# Fitting a minibinder to the strand surface of YbjQ

This site on the UPF0145 protein YbjQ, from Salmonella enteritidis PT4, places hydrophobic and acidic side chains together on a set of strands. A binder has to cover the greasy surface without stranding the nearby carboxylates away from water or a polar partner.

Target sequence: MQFSTTPTLEGQSIVEYCGVVTGEAILGANIFRDFFAGIRDIVGGRSGAYEKELRKAREIAFQELGEQAKALGADAVVGIDIDYETVGKDGSMLMVSVSGTAVKTRR

Starting minibinder, 67 residues: MSKEEMIAGFRKYGIPVTEEELNRILNVVSAEYLSGLLEAVEIAEKPKTKRKLIRHLRKIVKEVEAQ

Predicted complex (target, then binder):
């Protein structure tokens, strides 16, 4: 499954628009509560751990996007938008959401 | 949040959940996480944000409906 933020794919023609596809992943409150307990994660190792969890959430969201596109018989997802948003009481959770248009392509 | 309150929370957003289905959900996610999601939908101010959260809740229910 090919993913792109652009509306077109170099060297390929879009021959069918299969529909809108989405994916979401939400990091739980315990990750942010521990961080907010006065610990600044500025050192690369601590910052790297937080970024690792964010990367996993993004990967989950894209996996779901791809599964929806595959169920529609698509070859690619174009026009992808990635959104990061704090949600929940006192911004205690982080939502990573992705959306795009599933398409069939021809070379 | 009690199981009854969780079921009412789902129902409010058009997601009917039986107690059996809720028990299956709680086997795969924590009650704290699920309660947090239901509360997040309640307090979300932006319509787009609320819609994405409801979509996530539906996805969780679909995961347990398959078995």
């Amino acid at each position: 499954m090919q993913f792109s933020t652009t509306p077109t794919l170099e060297g390929q023609s879009i021959v069918e628009y299969c529909g809108v596809v989405t994916g979401e992943a939400i990091l739980g409150a315990n990750i942010f509560r521990d961080f907010f307990a006065g610990i600044r994660d500025i050192v690369g190792g601590r910052s790297g751990a937080y970024e690792k969890e964010l990367r996993k959430a993004r990967e989950i969201a894209f996996q779901e996007l791809g599964e929806q596109a595959k169920a529609l018989g698509a070859d690619a997802v174009v026009g992808i938008d990635i959104d990061y948003e704090t949600v929940g009481k006192d911004g205690s959770m982080l939502m990573v959401s992705v959306s795009g248009t599933a398409v069939k392509t021809r070379r | 949040m009690s199981k009854e309150e969780m079921i009412a929370g789902f129902r409010k957003y058009g997601i009917p959940v039986t107690e059996e289905e809720l028990n299956r959900i709680l086997n795969v996610v924590s009650a704290e996480y699920l309660s947090g999601l239901l509360e997040a939908v309640e307090i979300a101010e932006k319509p787009k944000t609320k819609r994405k959260l409801i979509r996530h809740l539906r996805k969780i229910v679909k995961e347990v409906e398959a078995q």

All structures and binding changes here come from a computational assessment of predicted interfaces, not from measurement.

The starting binder uses its third and fourth helices. Its Y33, L37, L53 and H56 cover the target's hydrophobic I26, V87, M93 and M95, while its T49, K52, R55 and K59 meet the target's acidic E24, E64, D83 and E85. Every replacement is in the binder, and each variant is made from the running best, initially the starting design.

## A to P at position 31, K to R at position 52

A31, in helix 3, has no steady target contact. K52 forms a salt bridge with target D83, lies against M95 and S97, and hydrogen-bonds to S97. The variant is predicted to associate about as readily as the running best and is not kept. Its pose is uncertain, and the effects of proline and arginine cannot be separated.

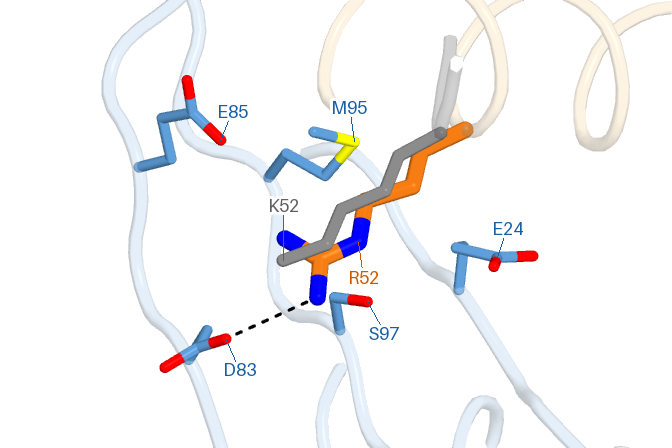
K to R at position 52 near target E24, D83, E85, M95 and S97, with the old side chain gray, the new one orange and target residues blue. Throughout, dashed lines are the polar contacts of just the one model drawn; some don't hold up in repeat predictions, and the text doesn't count them.

## I to V at position 7, K to R at 48, L to I at 53, K to R at 59

I7 and K48 make no lasting target contact, and L53 rests on target V87 and M95. K59 pairs with target E24 and E64 and hydrogen-bonds to the E24 backbone. Owing to these replacements, the modelled complex strengthens, and this becomes the running best.

V7 stays off the interface, R48 pairs with target D83, and I53 adds target I26 to its packing. R59 keeps the salt bridges but moves its backbone bond to target T22. Wider hydrophobic coverage or arginine's reach may help, though no replacement is isolated.

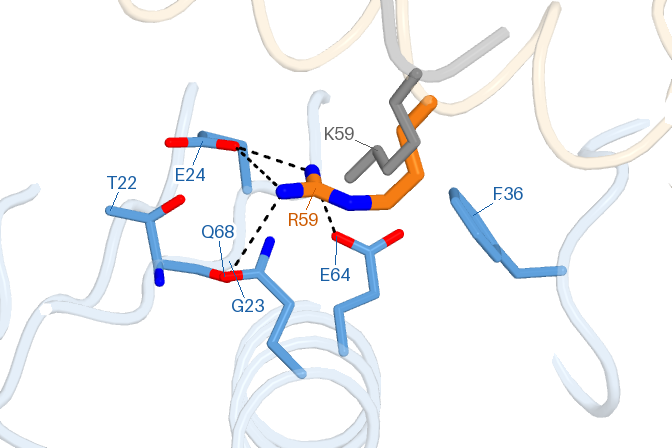
K to R at position 59, with target T22, E24 and E64.

## L to E at position 26, A to Q at position 40

L26 has no steady target contact, while A40 grazes target V87 and G88. Looking at this pair, the predicted verdict is strongly unfavorable, and both are dropped. No reliable pose emerges. Glutamine may be too large for position 40, or a charge at 26 may disturb the binder's own fold.

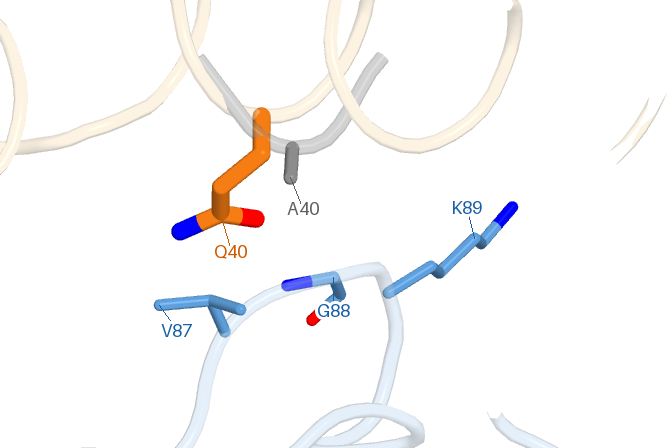
A to Q at position 40, with target V87, G88 and K89.

## A to W at position 40, I to R at position 60

A40 sits just within reach of target V87 and G88, and the binder's I60 has no regular target partner. Computationally, this variant binds far less favorably than the running best and is discarded. Its placement is unresolved. Both larger residues tried at 40 accompany large losses, which suggests crowding, but each comes with a hydrophobic-to-charged replacement that could also be responsible.

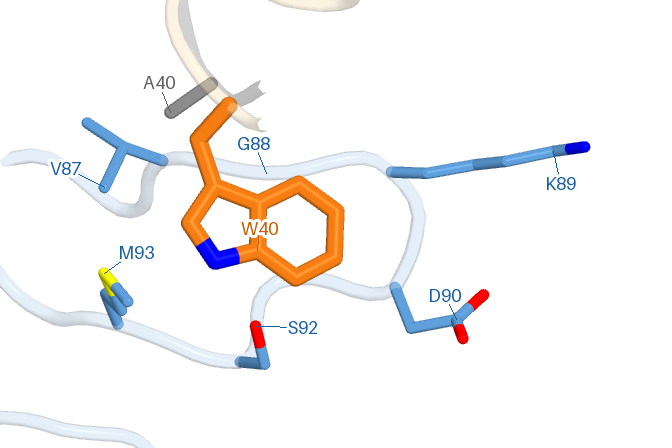
A to W at position 40, with target V87, G88, K89 and M93.

## L to Y at position 26, I to M at position 53

L26 lies outside the interface, whereas I53 packs against target I26, V87 and M95. In models of the complex, the variant binds less favorably than the running best, which stands.

M53 touches the same residues and Y26 finds no partner. Elsewhere, binder R48 loses target D83 and binder E32 approaches the like-charged target D34. These shifts may outweigh new packing of binder Y33 on target I31 and binder K52 on target E24.

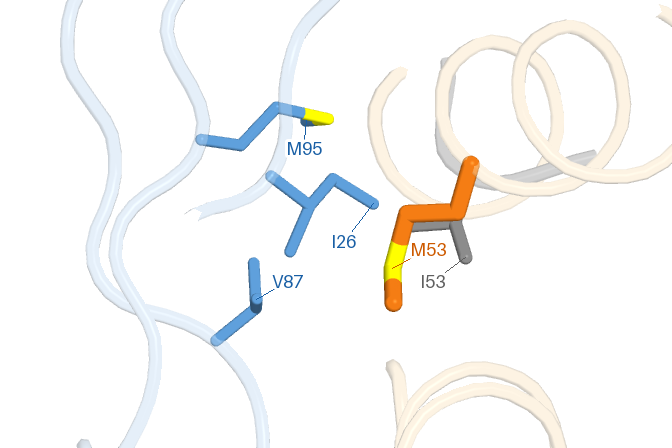
I to M at position 53, with target I26, V87 and M95.

## R to L at position 48, K to R at 52, R to K at 59, E to Y at 63

R48 and K52 both pair with target D83, and K52 also meets M95 and S97. R59 engages target T22, E24 and E64, while E63 has no steady partner. Predicted affinity after these replacements stands below that of the running best, so none is kept. There is no dependable pose. Leucine cannot form a salt bridge, but the loss cannot be assigned to any one change.

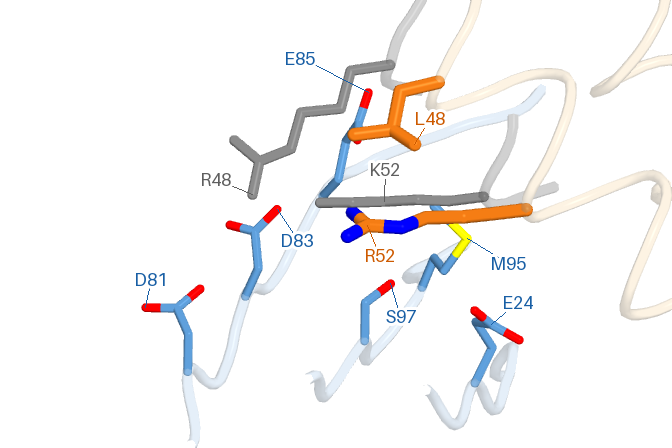
K to R at position 52 and R to L at position 48, with target D81, D83, E85 and M95.

## L to D at position 37, H to L at position 56

L37 covers target I26 and M93. H56 lies on target A25 and I26 and hydrogen-bonds to the E24 backbone. The variant is predicted to associate far less readily than the running best and is set aside, with no trustworthy pose. A carboxylate facing hydrophobic surface is probably costly, and leucine at 56 gives up a polar ring, so either could contribute.

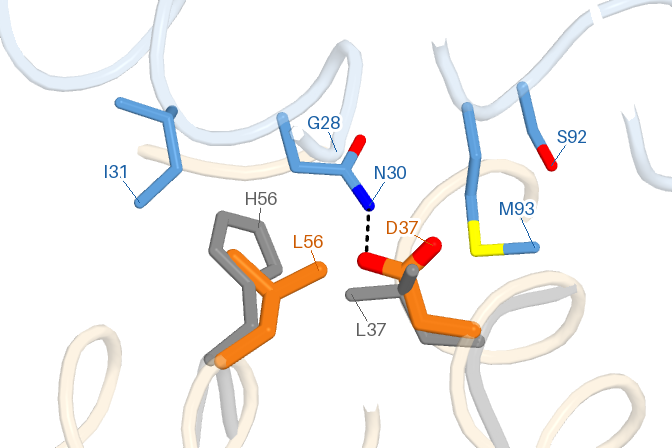
H to L at position 56 and L to D at position 37, with the old binder laid onto the new pose near target G28, N30, I31, S92 and M93.

## Y to M at position 33

Y33 hydrogen-bonds to the backbone of target I26 and leans on M93. Owing to this replacement alone, the computed complex weakens, and tyrosine stays. The new pose is uncertain. Methionine has neither the hydroxyl nor the rigid ring, suggesting that hydrophobicity alone is not enough here.

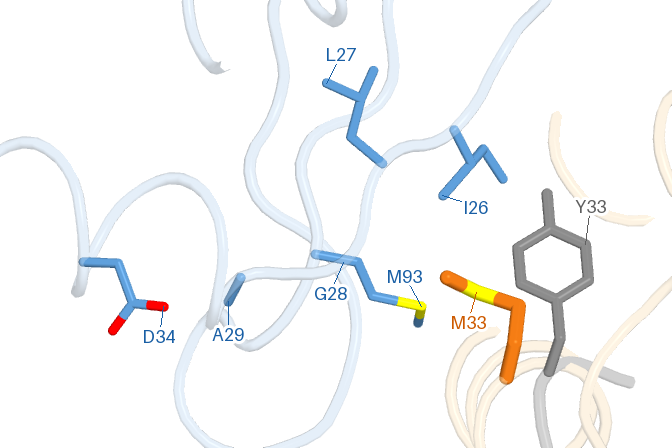
Y to M at position 33, with target I26, G28 and M93.

## T to K at position 49, R to S at position 55

T49 hydrogen-bonds to target E85. R55 lies across target T22 and E24, forming a salt bridge with the latter. For these replacements, the computed verdict is strongly unfavorable, and neither is retained. The binder cannot be placed with confidence. Serine probably forfeits arginine's long, charged contact, while lysine may fit poorly in threonine's space despite the nearby acid.

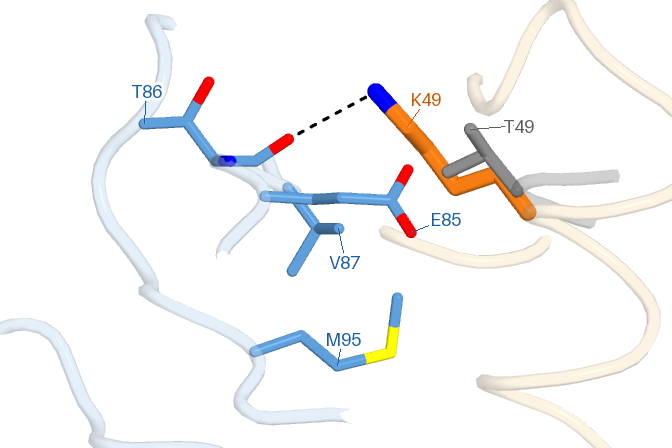
T to K at position 49, with target E85, T86, V87 and M95.

## V to I at position 29, R to K at position 59

V29, in a loop, has no stable target contact. R59 bonds to the target's T22 backbone and pairs with E24 and E64. Computationally, this variant binds much less favorably than the running best and is dropped. Both changes are conservative, and without a settled pose the contacts cannot explain so large a loss.

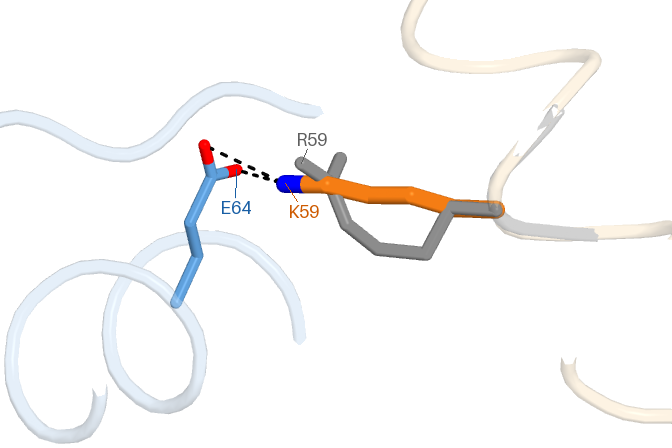
R to K at position 59 near target E64, with the old binder laid onto the new pose.

## K to R at position 52

K52 pairs with target D83, packs against M95 and S97, and hydrogen-bonds to S97. In the modelled complex, the arginine variant binds slightly more favorably and becomes the running best.

R52 keeps those partners, adds a salt bridge to target E85 and touches E24, while binder A40 settles against target V87. The broad guanidinium group can span neighboring acids, which may give a small advantage in this background.

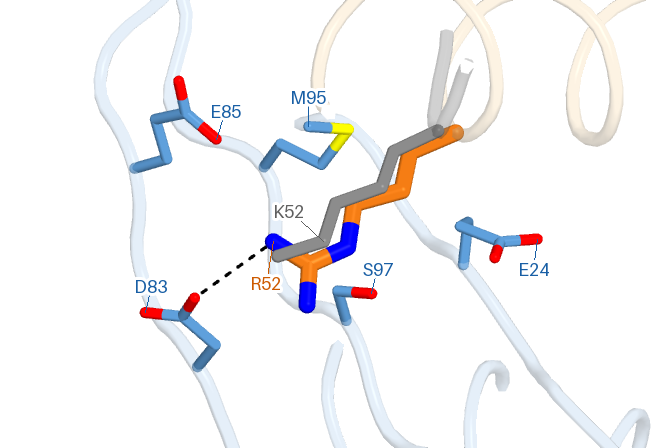
K to R at position 52, with target E24, D83, E85, M95 and S97.

## I to R at position 43

I43 rests on the target loop at G88 and K89. Expected affinity after the replacement stands about level with that of the running best, so isoleucine remains. R43 touches only target K89, while binder Y33 gains packing on target I26 and binder H56 bonds to the target's E24 backbone. This position appears to tolerate a long, charged side chain.

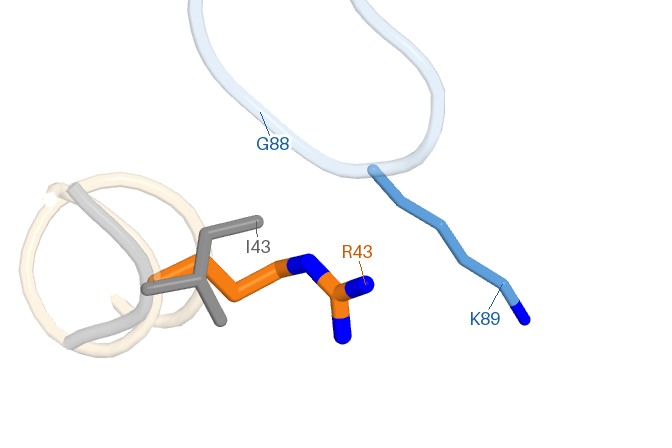
I to R at position 43, with target G88 and K89.

## V to E at position 28, V to E at position 29

Neither V28, in helix 2, nor V29, in the following loop, touches the target consistently. The variant is predicted to associate more readily than the running best and takes its place.

The glutamates also stay off the interface, although binder R59 regains a hydrogen bond to the target's T22 backbone. Direct contacts do not explain the gain; an effect on the binder's own conformation is possible.

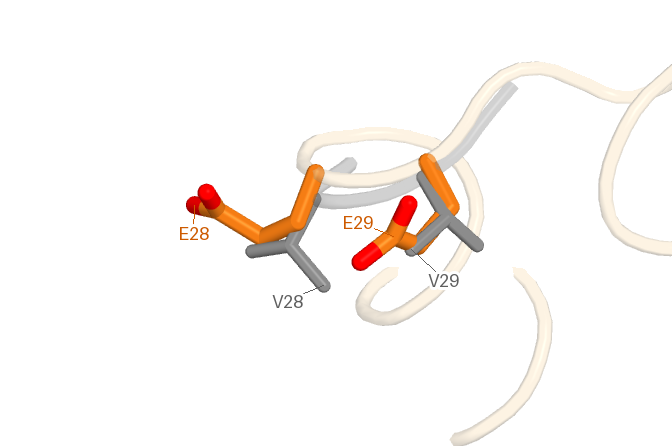
V to E at positions 28 and 29, with no target residue close enough to draw.

## E to V at position 29, I to T at 43, R to K at 52, R to K at 59

E29 has no target partner, and I43 meets target G88 and K89. R52 bridges target D83 and E85 while touching E24, M95 and S97, and R59 engages target T22 and E64. With these replacements the modelled complex weakens, and the running best is unchanged.

V29 remains out of contact and T43 only brushes the loop. K52 lacks the bridge to target E85, and K59 trades target T22 for E24. Binder E39 gains target K89, but binder R48 loses target D83, I53 loses target M95, and R55 loses its hydrogen bond to target T22. Several small losses may be adding up.

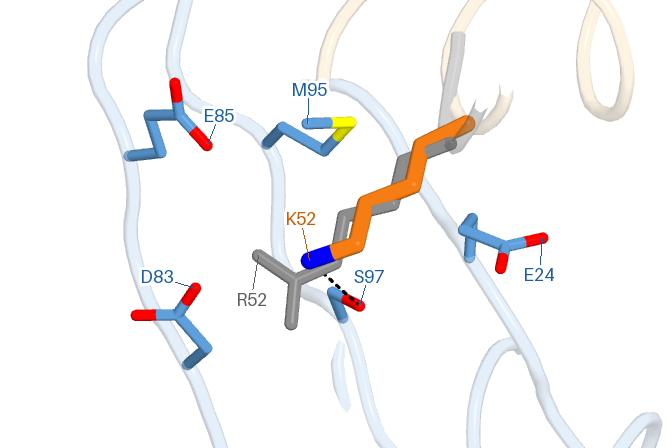
R to K at position 52, with target E24, D83, E85, M95 and S97.

## E to Y at position 63

E63, in helix 4, makes no steady target contact. Looking at this replacement, the predicted verdict is neutral, and it is not carried forward. Y63 finds no partner either. Binder R48 loses its bridge to target D83 and binder R59 its bond to target T22, suggesting that these contacts are dispensable.

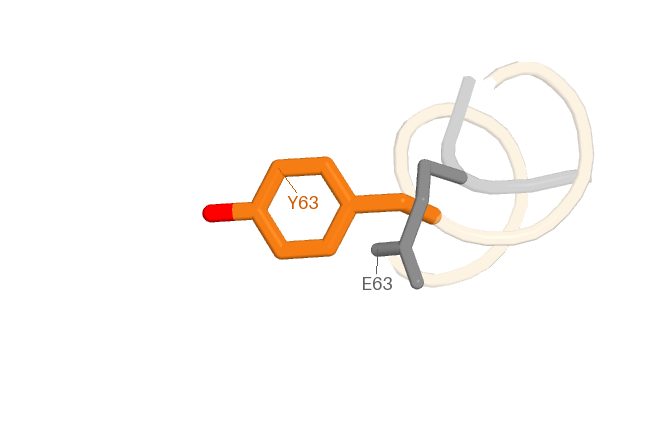
E to Y at position 63, with no target residue near enough to show.

## R to K at position 52

R52 pairs with target D83 and E85 and lies against E24, M95 and S97. Computationally, the lysine variant binds comparably to the running best, which keeps arginine.

K52 retains target D83, M95 and S97 and hydrogen-bonds to S97. Binder R48 loses target D83, and binder R55 and R59 lose their bonds to target T22. Arginine's earlier advantage at 52 thus seems marginal and dependent on the surrounding sequence.

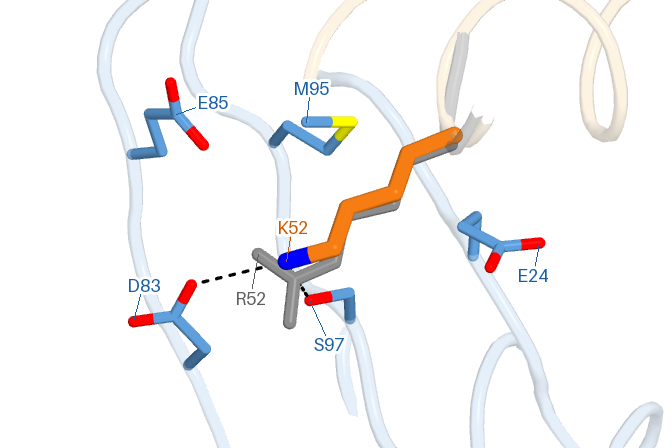
R to K at position 52 beside target E24, D83, E85, M95 and S97.

## H to R at position 56

H56 lies on target A25 and I26. In models of the complex, the arginine variant binds slightly less favorably than the running best and is not kept.

R56 retains target I26 and pairs with E64, but leaves A25. Binder R59 stops packing on target E64, while binder S30 gains a hydrogen bond to target N30. The arginines may compete for one acid, and a ring may cover the strand better.

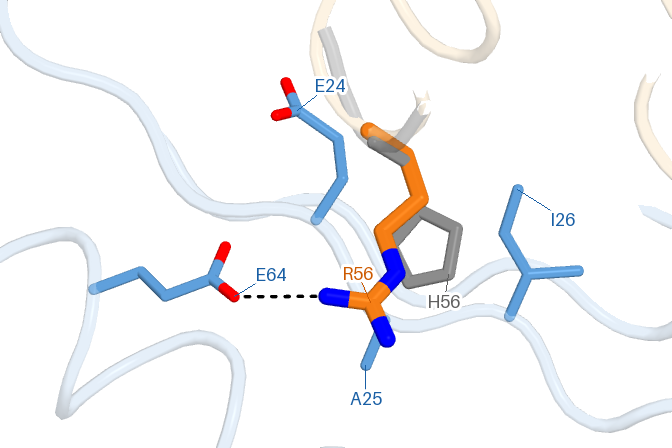
H to R at position 56, with target E24, A25, I26 and E64.

## R to K at position 48

R48 forms a salt bridge with target D83. Predicted affinity after the replacement stands roughly level with that of the running best, and R48 stays. K48 has no steady partner; binder H56 loses target A25 and binder E39 gains target K89. The lost bridge probably contributes little, perhaps because binder R52 already serves that acid.

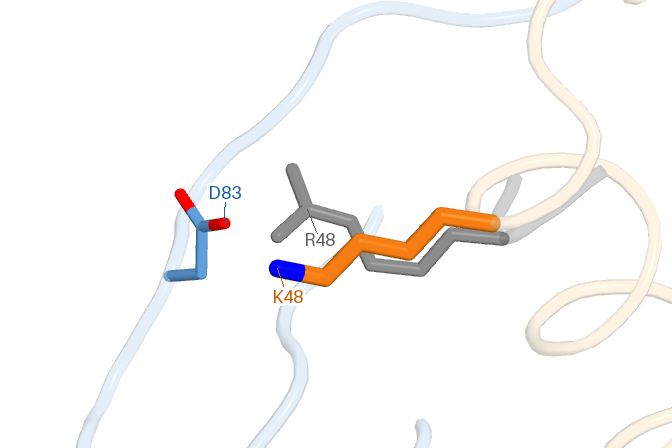
R to K at position 48, with target D83.

## H to Y at position 56, K to R at position 62

H56 contacts target A25 and I26, while K62 has no lasting target contact. The variant is predicted to associate far more readily than the running best, and both replacements are kept.

Y56 spreads over target E24, A25 and I26, and R62 forms a salt bridge with target E64. Binder R59 moves its backbone hydrogen bond from target T22 to target I60. A larger ring on the strand and a new charge pair with the target helix are both plausible contributors, and their shares are unknown.

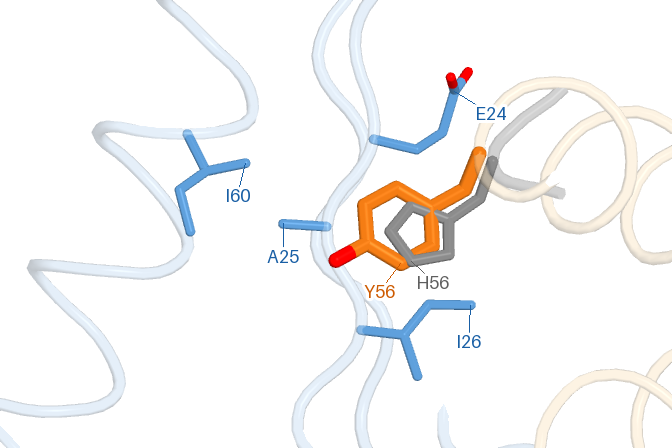
H to Y at position 56, with target E24, A25, I26 and I60.

## The final design and what the predictions favor

This last variant is the overall best, with a confidently modelled interface and far better predicted binding than the start. It carries the new residues V7, E28, E29, R48, R52, I53, Y56, R59 and R62.

Final sequence: MSKEEMVAGFRKYGIPVTEEELNRILNEESAEYLSGLLEAVEIAEKPRTKRRIIRYLRRIVREVEAQ

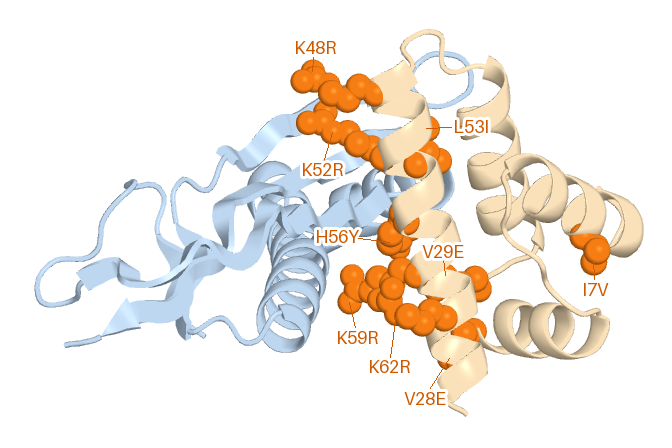
The whole final complex, with the target pale blue, the binder pale orange and side chains that differ from the start as orange spheres.

Over the target's hydrophobic patch, the predictions favor aliphatic residues at binder positions 37 and 53, together with tyrosine at 33, which combines packing with a backbone hydrogen bond. At 56 they favor an aromatic ring along the target strand from E24 to I26, although tyrosine's gain there is shared with R62.

Facing the acids, they favor a basic helix 4: arginine or lysine at 52 for target D83, R55 for target E24, and R59 and R62 for target E64, with the small, polar T49 beside target E85. Every variant returning 59 to lysine fares worse, though none isolates that change. Positions 43, 48 and 63 tolerate the single replacements tried, and glutamates at 28 and 29 help as a pair without touching the target.

The predictions argue against methionine at 33 and, mildly, arginine at 56. On the less certain evidence of combined replacements, they also favor avoiding an acid at 37, bulk at 40, a long side chain at 49 and a short one at 55.